Side-chain changes in a nanobody against a Rieske domain

The target was a Rieske 2Fe-2S domain-containing protein from Acidobacteriota: MVRVTTLTSLPPGTMIPATIDGKDLVICNDQGTVHAFDGLCPHRNGPLWQGNFVDGRIVCPWHAWEFRCDKGCLDYNSDITLTRYPVVIQGDDVFVDA

The starting binder was a nanobody, numbered here sequentially along its chain: QVQLQESGGGLVQAGGSLRLSCAASGTTISDSTLGWYRQAPGKEREFVAAILDDRYIFYADSVKGRFTISRDNAKNTVYLQMNSLKPEDTAVYYCAVKTFDTSLREYYAYWGQGTQVTVSS

A model of the two together, with the target as the first chain:
């Protein structure tokens, strides 16, 4: 488990990048619940950490593919998923197991 | 300025067909995610169909096999062919054009005003 941020630095409705062992991740807070995903878009490996976070959706900067933070899947088709990593919150600290 | 205008809605009997059009101006649809959404009274807006980057087409399970999304880039227009219509398809249908501006690092979603589709039994 690696501490990647604090809840203070990741308010609801925001997304941040993280790097663990050379893997680029996105960490999003959807309405108070924190999720962590692989940062590569399953379409063409677009860098999700360079995109936007809008209304609970991670938006890829290459082709505007939209992934739900809460479900870890494409907004248009739940069969297309992001790799999810476990998240543990202790106090204000956010830990991710990638 | 970006404008989207839906047309082709109306009243149709169950089993009938309609073709919706969405003409875009102020943006080019060829590089965008294009979608149709619908909203019935008292319900949240729901996904119907999308074309992602001209190659990937998705449909909601409730419309698969009955609806076909398509585009004409020369006319800057997206279409929804709706066949075998059911009363449950009654809704206001909205088109959406969604894009990411890499120079500004900003996401934009543009919506039309909607067109009513009413399917009577």
């Amino acid at each position: 488990m690696v501490r990647v941020t604090t809840l203070t630095s990741l308010p609801p409705g925001t997304m941040i990048p993280a790097t663990i062992d050379g893997k680029d991740l996105v960490i999003c807070n959807d309405q108070g619940t924190v999720h962590a995903f692989d940062g590569l878009c399953p379409h063409r490996n677009g860098p999700l950490w360079q995109g936007n976070f809008v209304d609970g959706r991670i938006v890829c900067p290459w082709h505007a593919w939209e992934f739900r933070c809460d479900k870890g899947c494409l907004d248009y088709n739940s069969d297309i998923t992001l790799t999810r990593y476990p998240v543990v919150i202790q106090g204000d600290d956010v830990f991710v197991d990638a | 300025q970006v404008q989207l205008q839906e047309s082709g809605g109306g009243l149709v009997q169950a089993g009938g067909s309609l073709r919706l059009s969405c003409a875009a101006s102020g943006t080019t649809i060829s590089d965008s995610t294009l979608g149709w959404y619908r909203q019935a009274p008292g319900k949240e807006r729901e996904f119907v169909a999308a074309i992602l980057d001209d190659r990937y087409i998705f449909y909601a399970d409730s419309v698969k096999g009955r609806f076909t999304i398509s585009r004409d880039n020369a006319k800057n227009t997206v279409y929804l062919q709706m066949n075998s219509l059911k009363p449950e398809d009654t809704a206001v249908y909205y088109c959406a054009v969604k894009t990411f501006d890499t120079s500004l690092r900003e996401y934009y979603a543009y919506w039309g005003q909607g067109t009513q589709v009413t399917v009577s039994s």

The site combined the target's strands, bearing Asn52, Val59, Trp65 and Glu66, with loops bearing His43, Pro61, His63 and Tyr76. The binder's CDR2 loop lay against Trp65 and Tyr76, CDR1 reached His63, and CDR3 covered Asn52, Pro61 and Glu66. All structures and effects on binding were computed, not measured, and may be mistaken. Each trial was compared with the working design, the best one up to that point.

The first trial, F100V in CDR3, was predicted to weaken binding. Phe100 had packed against the target's Gly51, Asn52 and Pro61. Valine probably lacked the reach to cover this patch, although the variant could not be placed reliably enough to tell.

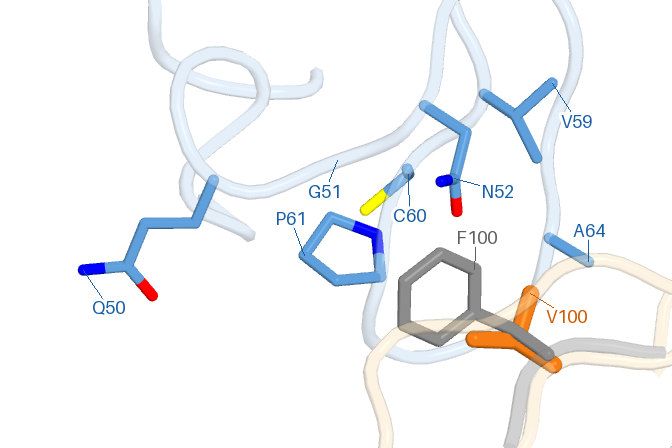
F100V beside the target's Gly51, Asn52 and Pro61, with the old side chain gray, the new one orange and target residues blue. Here and below, any dashes link polar atoms that lie close in one sampled model; the text goes by what most predictions agree on, which may be fewer bonds.

F58V in CDR2 was expected to reduce affinity greatly. The ring of Phe58 had spanned the target's Leu74, Tyr76, Asn77 and Ile80. The variant's position was uncertain, but a smaller side chain plausibly left much of this largely hydrophobic surface uncovered.

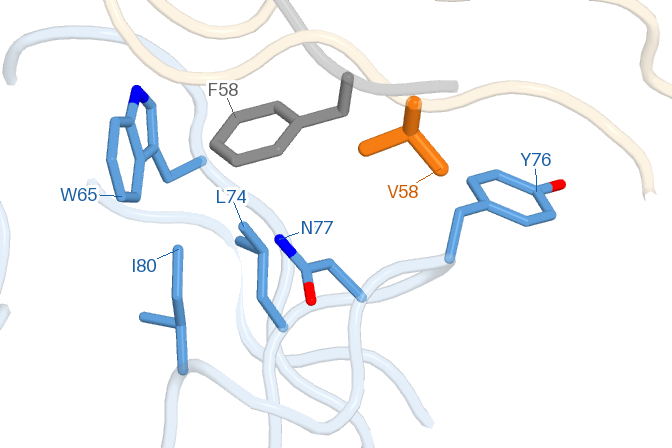
F58V near the target's Leu74, Tyr76, Asn77 and Ile80.

Combining T33R in CDR1 with Y56L in CDR2 was predicted to destabilize the complex severely. Thr33 had hydrogen-bonded to the backbone of target His63 and touched Tyr76, while the binder's Tyr56 lay against His43 and Trp65. Crowding by arginine or loss of the ring could have been responsible, but no dependable model emerged. The starting sequence remained the working design.

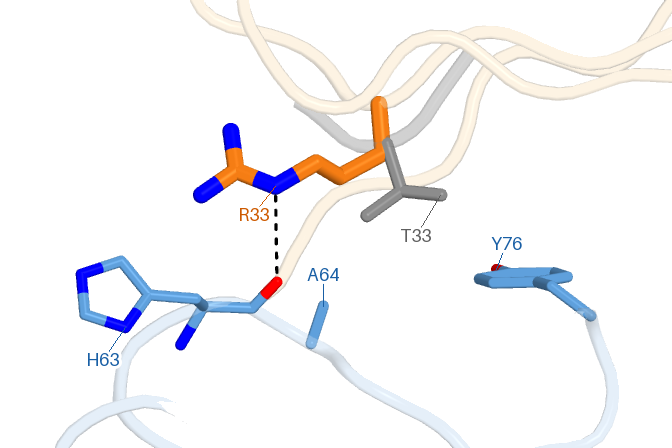
T33R near the target's His63, Ala64 and Tyr76.

D53N in CDR2 with Y107F in CDR3 left predicted affinity about the same. Asn53 lost the hydrogen bond that aspartate had made to target His43. Phe107 gave up tyrosine's hydrogen bond to target Glu66 but kept its packing and its backbone bond to Asn52. Either the lost bonds mattered little or the changes offset each other, and neither was kept.

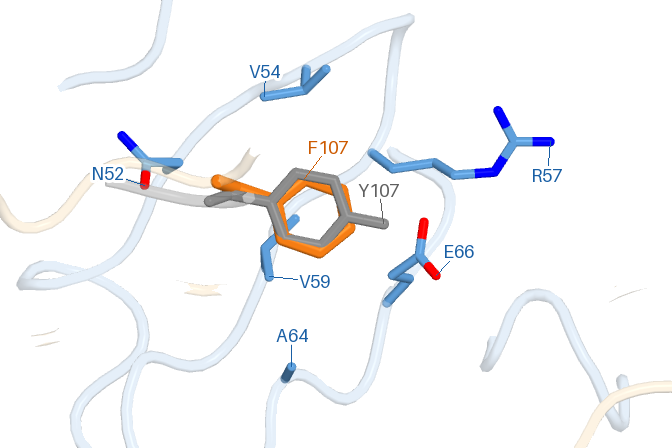
Y107F among the target's Asn52, Val54, Val59 and Glu66.

The next trial paired A50V in CDR2 with Y107F, and this variant was predicted to bind more tightly. Val50 met target Tyr76 as alanine had, perhaps filling the space better, and the binder's Tyr37 gained a hydrogen bond to that tyrosine. Phe107 again lost the bond to target Glu66, and now touched Ala64 instead of Val54. Their contributions could not be separated, and both entered the working design.

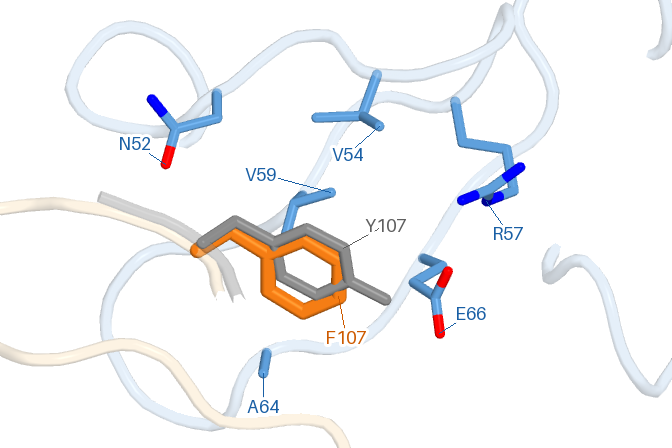
Y107F beside the target's Asn52, Val59, Ala64 and Glu66.

L52Y and Y56F, both in CDR2, were expected to cause a large drop in affinity. Leu52 had nestled among the target's Trp65, Leu74 and Tyr76, whereas tyrosine only grazed Trp65. Phe56 preserved the contacts with target His43 and Trp65, which made a poor fit at position 52 the likelier explanation.

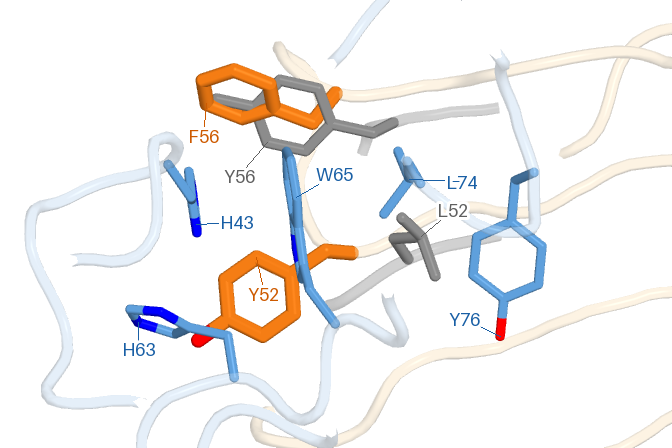
L52Y and Y56F near the target's His43, Trp65, Leu74 and Tyr76.

T33V was predicted to stabilize the complex. In the working design, Thr33 made only glancing contact with the target's His63, Ala64 and Tyr76. Valine, similar in shape but with a methyl in place of the hydroxyl, packed against Ala64. A nonpolar group probably suited a spot where the hydroxyl had no steady partner on the target. Val33 was carried forward.

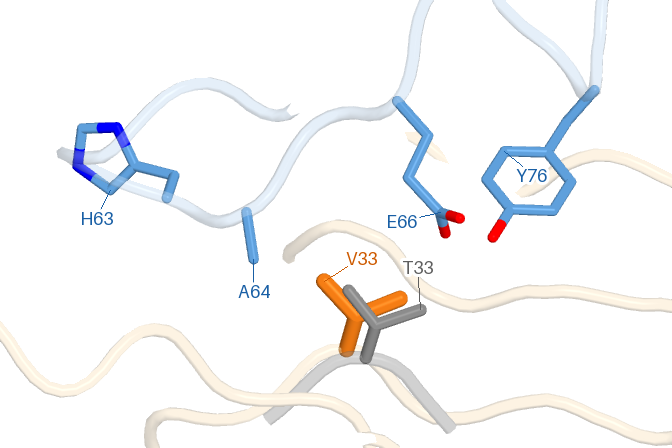
T33V beside the target's His63, Ala64 and Tyr76.

Tried alone, L52Y was expected to reduce affinity. Tyr52 made hydrogen bonds to target Trp65 and the backbone of Asp75, but lost leucine's contact with Tyr76. The binder's Phe58 also lost its packing on Leu74 and Tyr76, and its Lys98 lost a hydrogen bond to Tyr76. The bulky ring apparently disturbed more than its new bonds repaid.

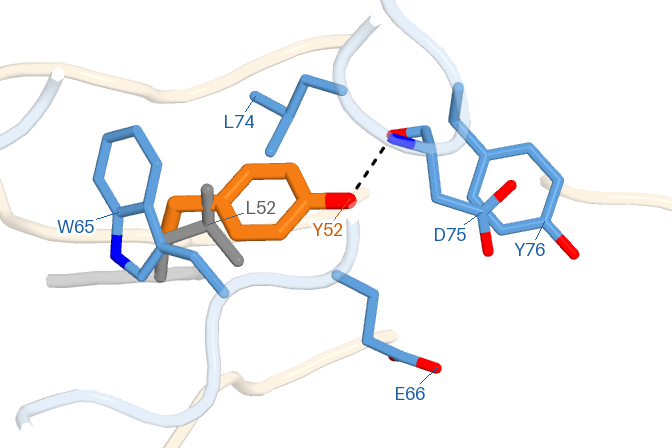
L52Y among the target's Trp65, Leu74, Asp75 and Tyr76.

With D53K, the nanobody was predicted to bind more weakly. Asp53 had only brushed target His43 in this model, and lysine instead lay against His63. Elsewhere, the binder's Leu52 lost contact with Leu74 and its Phe107 lost the backbone bond to Asn52, suggesting that the long, positive side chain shifted the fit.

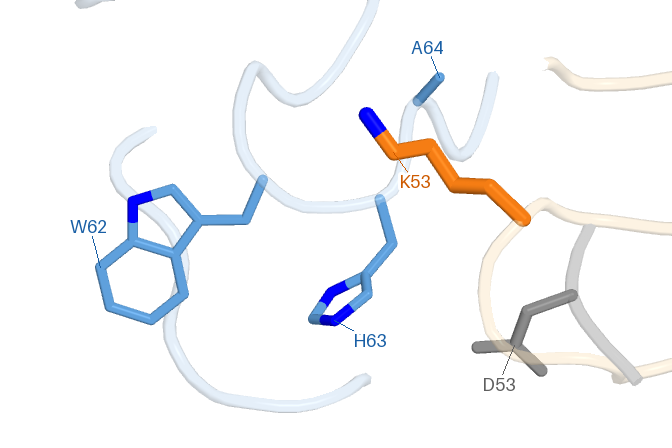
D53K near the target's Trp62, His63 and Ala64, with the old binder laid onto the new pose.

Y56F alone made no appreciable difference to predicted affinity and was not adopted. The ring stayed on target Trp65 and traded contact with His43 for Ile80. The tyrosine hydroxyl therefore seemed dispensable.

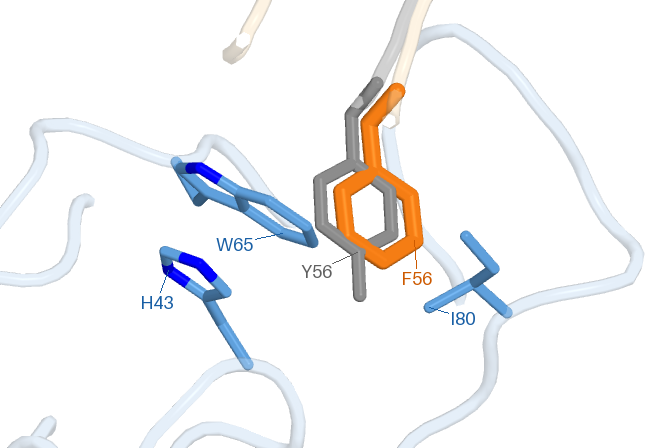
Y56F near the target's His43, Trp65 and Ile80.

Y56F together with F58V was predicted to destabilize the complex. Phe56 behaved as before, while Val58 kept the target's Tyr76 and Asn77 but no longer reached Leu74 or Ile80. Since Y56F alone had been neutral, the loss pointed to the missing ring at position 58.

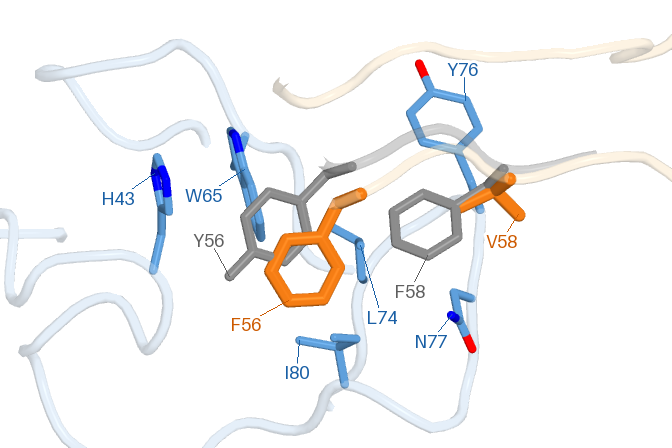
F58V and Y56F near the target's Trp65, Leu74, Tyr76 and Ile80.

D31P in CDR1, combined with L52Y, was expected to reduce affinity sharply. Tyr52 again bonded to the backbone of target Asp75, while the binder's Val50 and Phe58 lost their packing on Tyr76. Neither residue at position 31 touched the target consistently, so direct contacts there did not explain why this pair fared worse than L52Y alone. Proline may have constrained the loop.

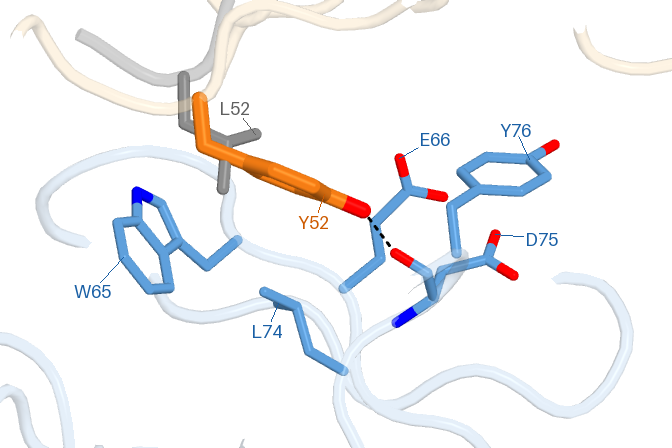
L52Y beside the target's Trp65, Leu74, Asp75 and Tyr76.

L52A with T102R in CDR3 was expected to enhance affinity. Ala52 gave up the target's Leu74 and Tyr76 but stayed against Trp65 and bonded to it through the binder's backbone, perhaps because a small side chain allowed a closer approach. Thr102 had scarcely reached target Pro61, whereas arginine packed on Trp62 and hydrogen-bonded to the backbone of both residues. Either change could have supplied the gain, and both joined the working design.

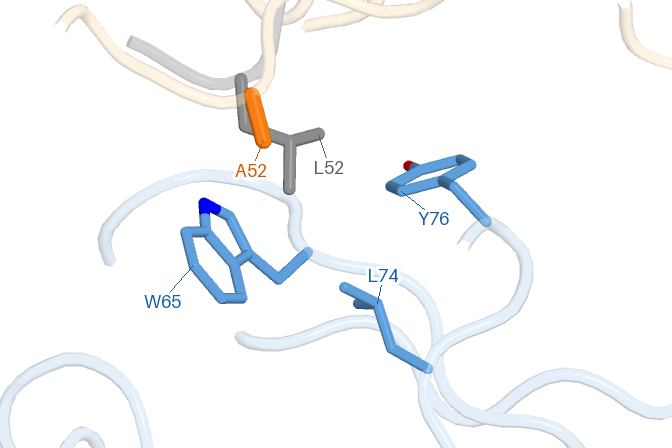
L52A near the target's Trp65, Leu74 and Tyr76.

Y56L with the reversion F107Y was predicted to weaken binding markedly. Leu56 held target Trp65 but lost His43. Tyr107 regained the hydrogen bond to target Glu66, yet lost its contacts with Asn52 and Ala64. Either loss of contact might have outweighed the restored bond.

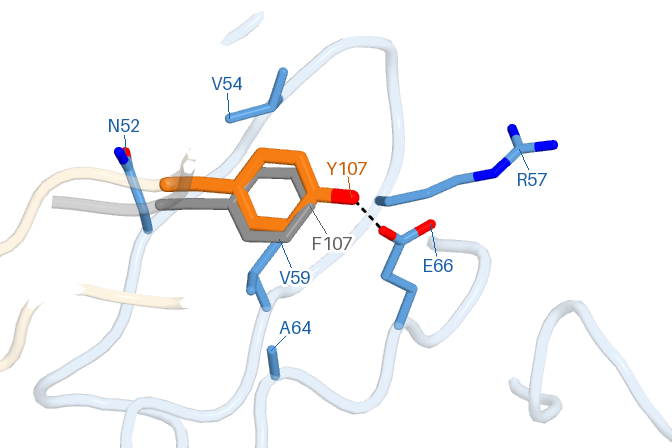
F107Y among the target's Asn52, Val54, Val59, Ala64 and Glu66.

A large fall in affinity was also predicted for D53N with F107Y. Asn53 kept the hydrogen bond to target His43 that Asp53 made in the working design. Tyr107 retained the backbone bond to Asn52, bonded to Glu66 and touched Val54 instead of Ala64. These modest differences did not account for the size of the effect.

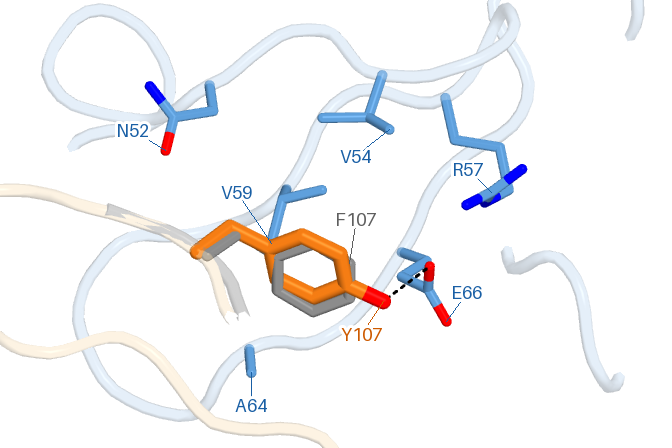
F107Y near the target's Asn52, Val54, Ala64 and Glu66.

Reversing two earlier changes, V50A and F107Y, was expected to destabilize the complex substantially. Ala50 still touched target Tyr76, and Tyr107 again bonded to Glu66 while leaving Ala64. Every pair that restored Tyr107 had now fared poorly, hinting that its hydroxyl cost more to accommodate than its bond returned, although the change was never tested alone.

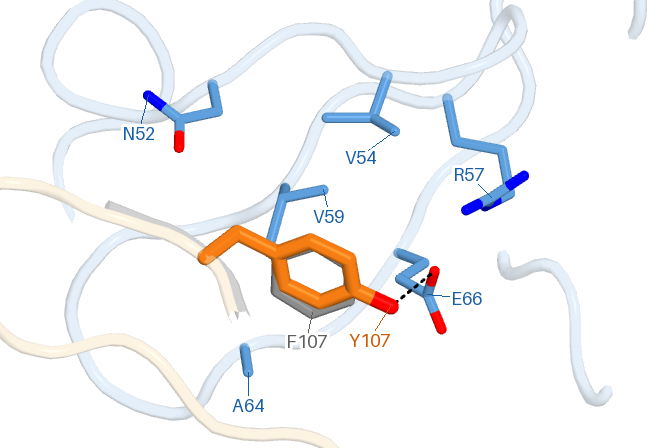
F107Y beside the target's Val54, Val59, Ala64 and Glu66.

The CDR3 pair K98N and F100D gave a variant predicted to bind far more weakly. Lys98 had formed a salt bridge with target Glu66, and Phe100 had covered Gly51, Asn52, Pro61 and Ala64. The variant's placement was unreliable, but removing a charge partner and putting a carboxylate against a mostly nonpolar patch were both plausible causes.

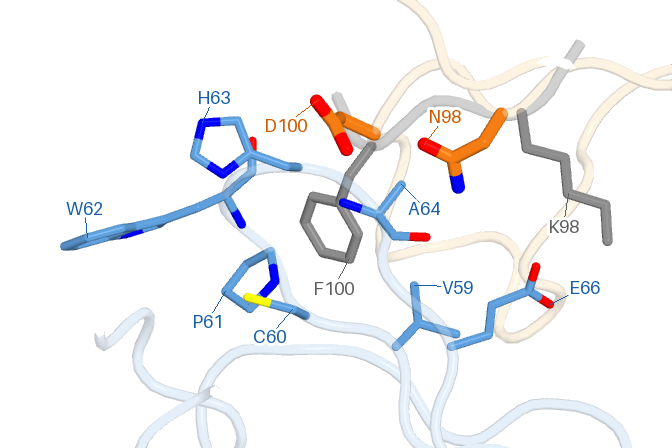
F100D and K98N near the target's Pro61, Ala64 and Glu66, with the variant laid onto the earlier design's pose.

R102L was expected to leave affinity essentially unchanged. Leucine packed on target Pro61 in place of arginine's hydrogen bonds and its contact with Trp62. Those bonds thus appeared replaceable by nonpolar packing, though Arg102 stayed in the working design.

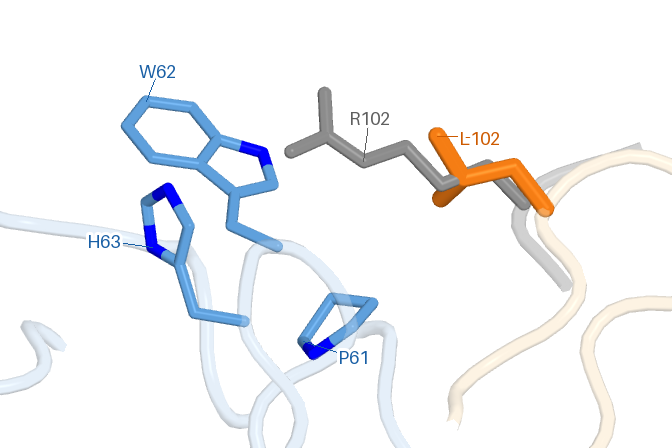
R102L beside the target's Pro61, Trp62 and His63.

F58V with F100I was predicted to reduce affinity greatly. Val58 again fell short of the target's Leu74 and Ile80, while Ile100 kept Pro61 and Ala64 but lost Gly51 and Asn52. The binder's Arg102 and Arg105 also lost contacts. A new salt bridge from its Asp53 to target Arg44 apparently could not compensate for removing both rings.

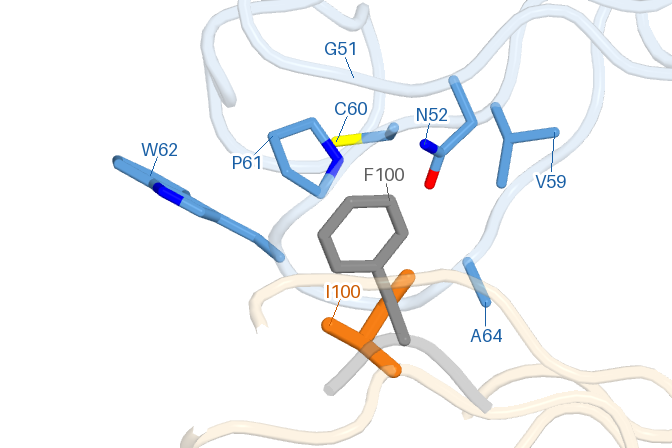
F100I near the target's Gly51, Asn52, Pro61 and Ala64.

The best design overall carried T33V, A50V, L52A, T102R and Y107F. It had a confidently modelled interface and was predicted to bind much more tightly than the starting nanobody: QVQLQESGGGLVQAGGSLRLSCAASGTTISDSVLGWYRQAPGKEREFVAVIADDRYIFYADSVKGRFTISRDNAKNTVYLQMNSLKPEDTAVYYCAVKTFDRSLREFYAYWGQGTQVTVSS

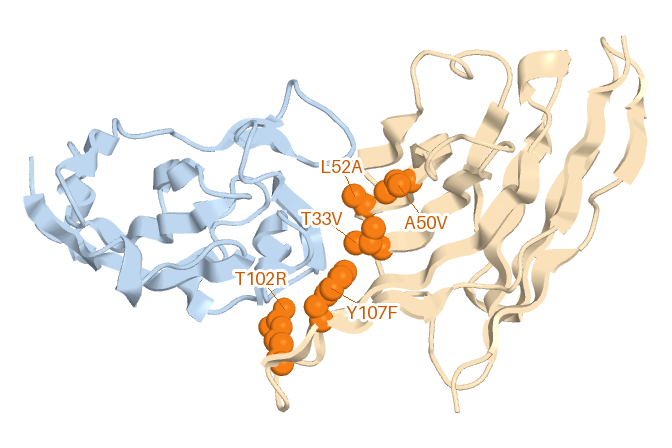
The whole final complex, with the target pale blue, the binder pale orange and side chains that differ from the start as orange spheres.

Against this target, the predictions favored broad aromatic contacts: the binder's Phe58 across Leu74, Tyr76 and Ile80, and its Phe100 over Gly51, Asn52 and Pro61. Either tyrosine or phenylalanine served at binder position 56, against target Trp65. Compact nonpolar residues completed the fit, with Val33 on target Ala64, Val50 beside the framework's Phe47 on target Tyr76, and Ala52 on target Trp65. Phe107 was preferred over the target's Asn52 and Val59, though the evidence for it, Val50 and Ala52 came from paired changes.

The favored design also kept Lys98 opposite target Glu66 and Asp53 beside target His43, while position 102 accepted arginine or leucine. The predictions argued against smaller side chains at binder positions 58 and 100, tyrosine at 52 and lysine at 53, and less directly against leucine at 56 and tyrosine at 107. Throughout, they tended to favor well-fitted packing over an extra side-chain hydrogen bond.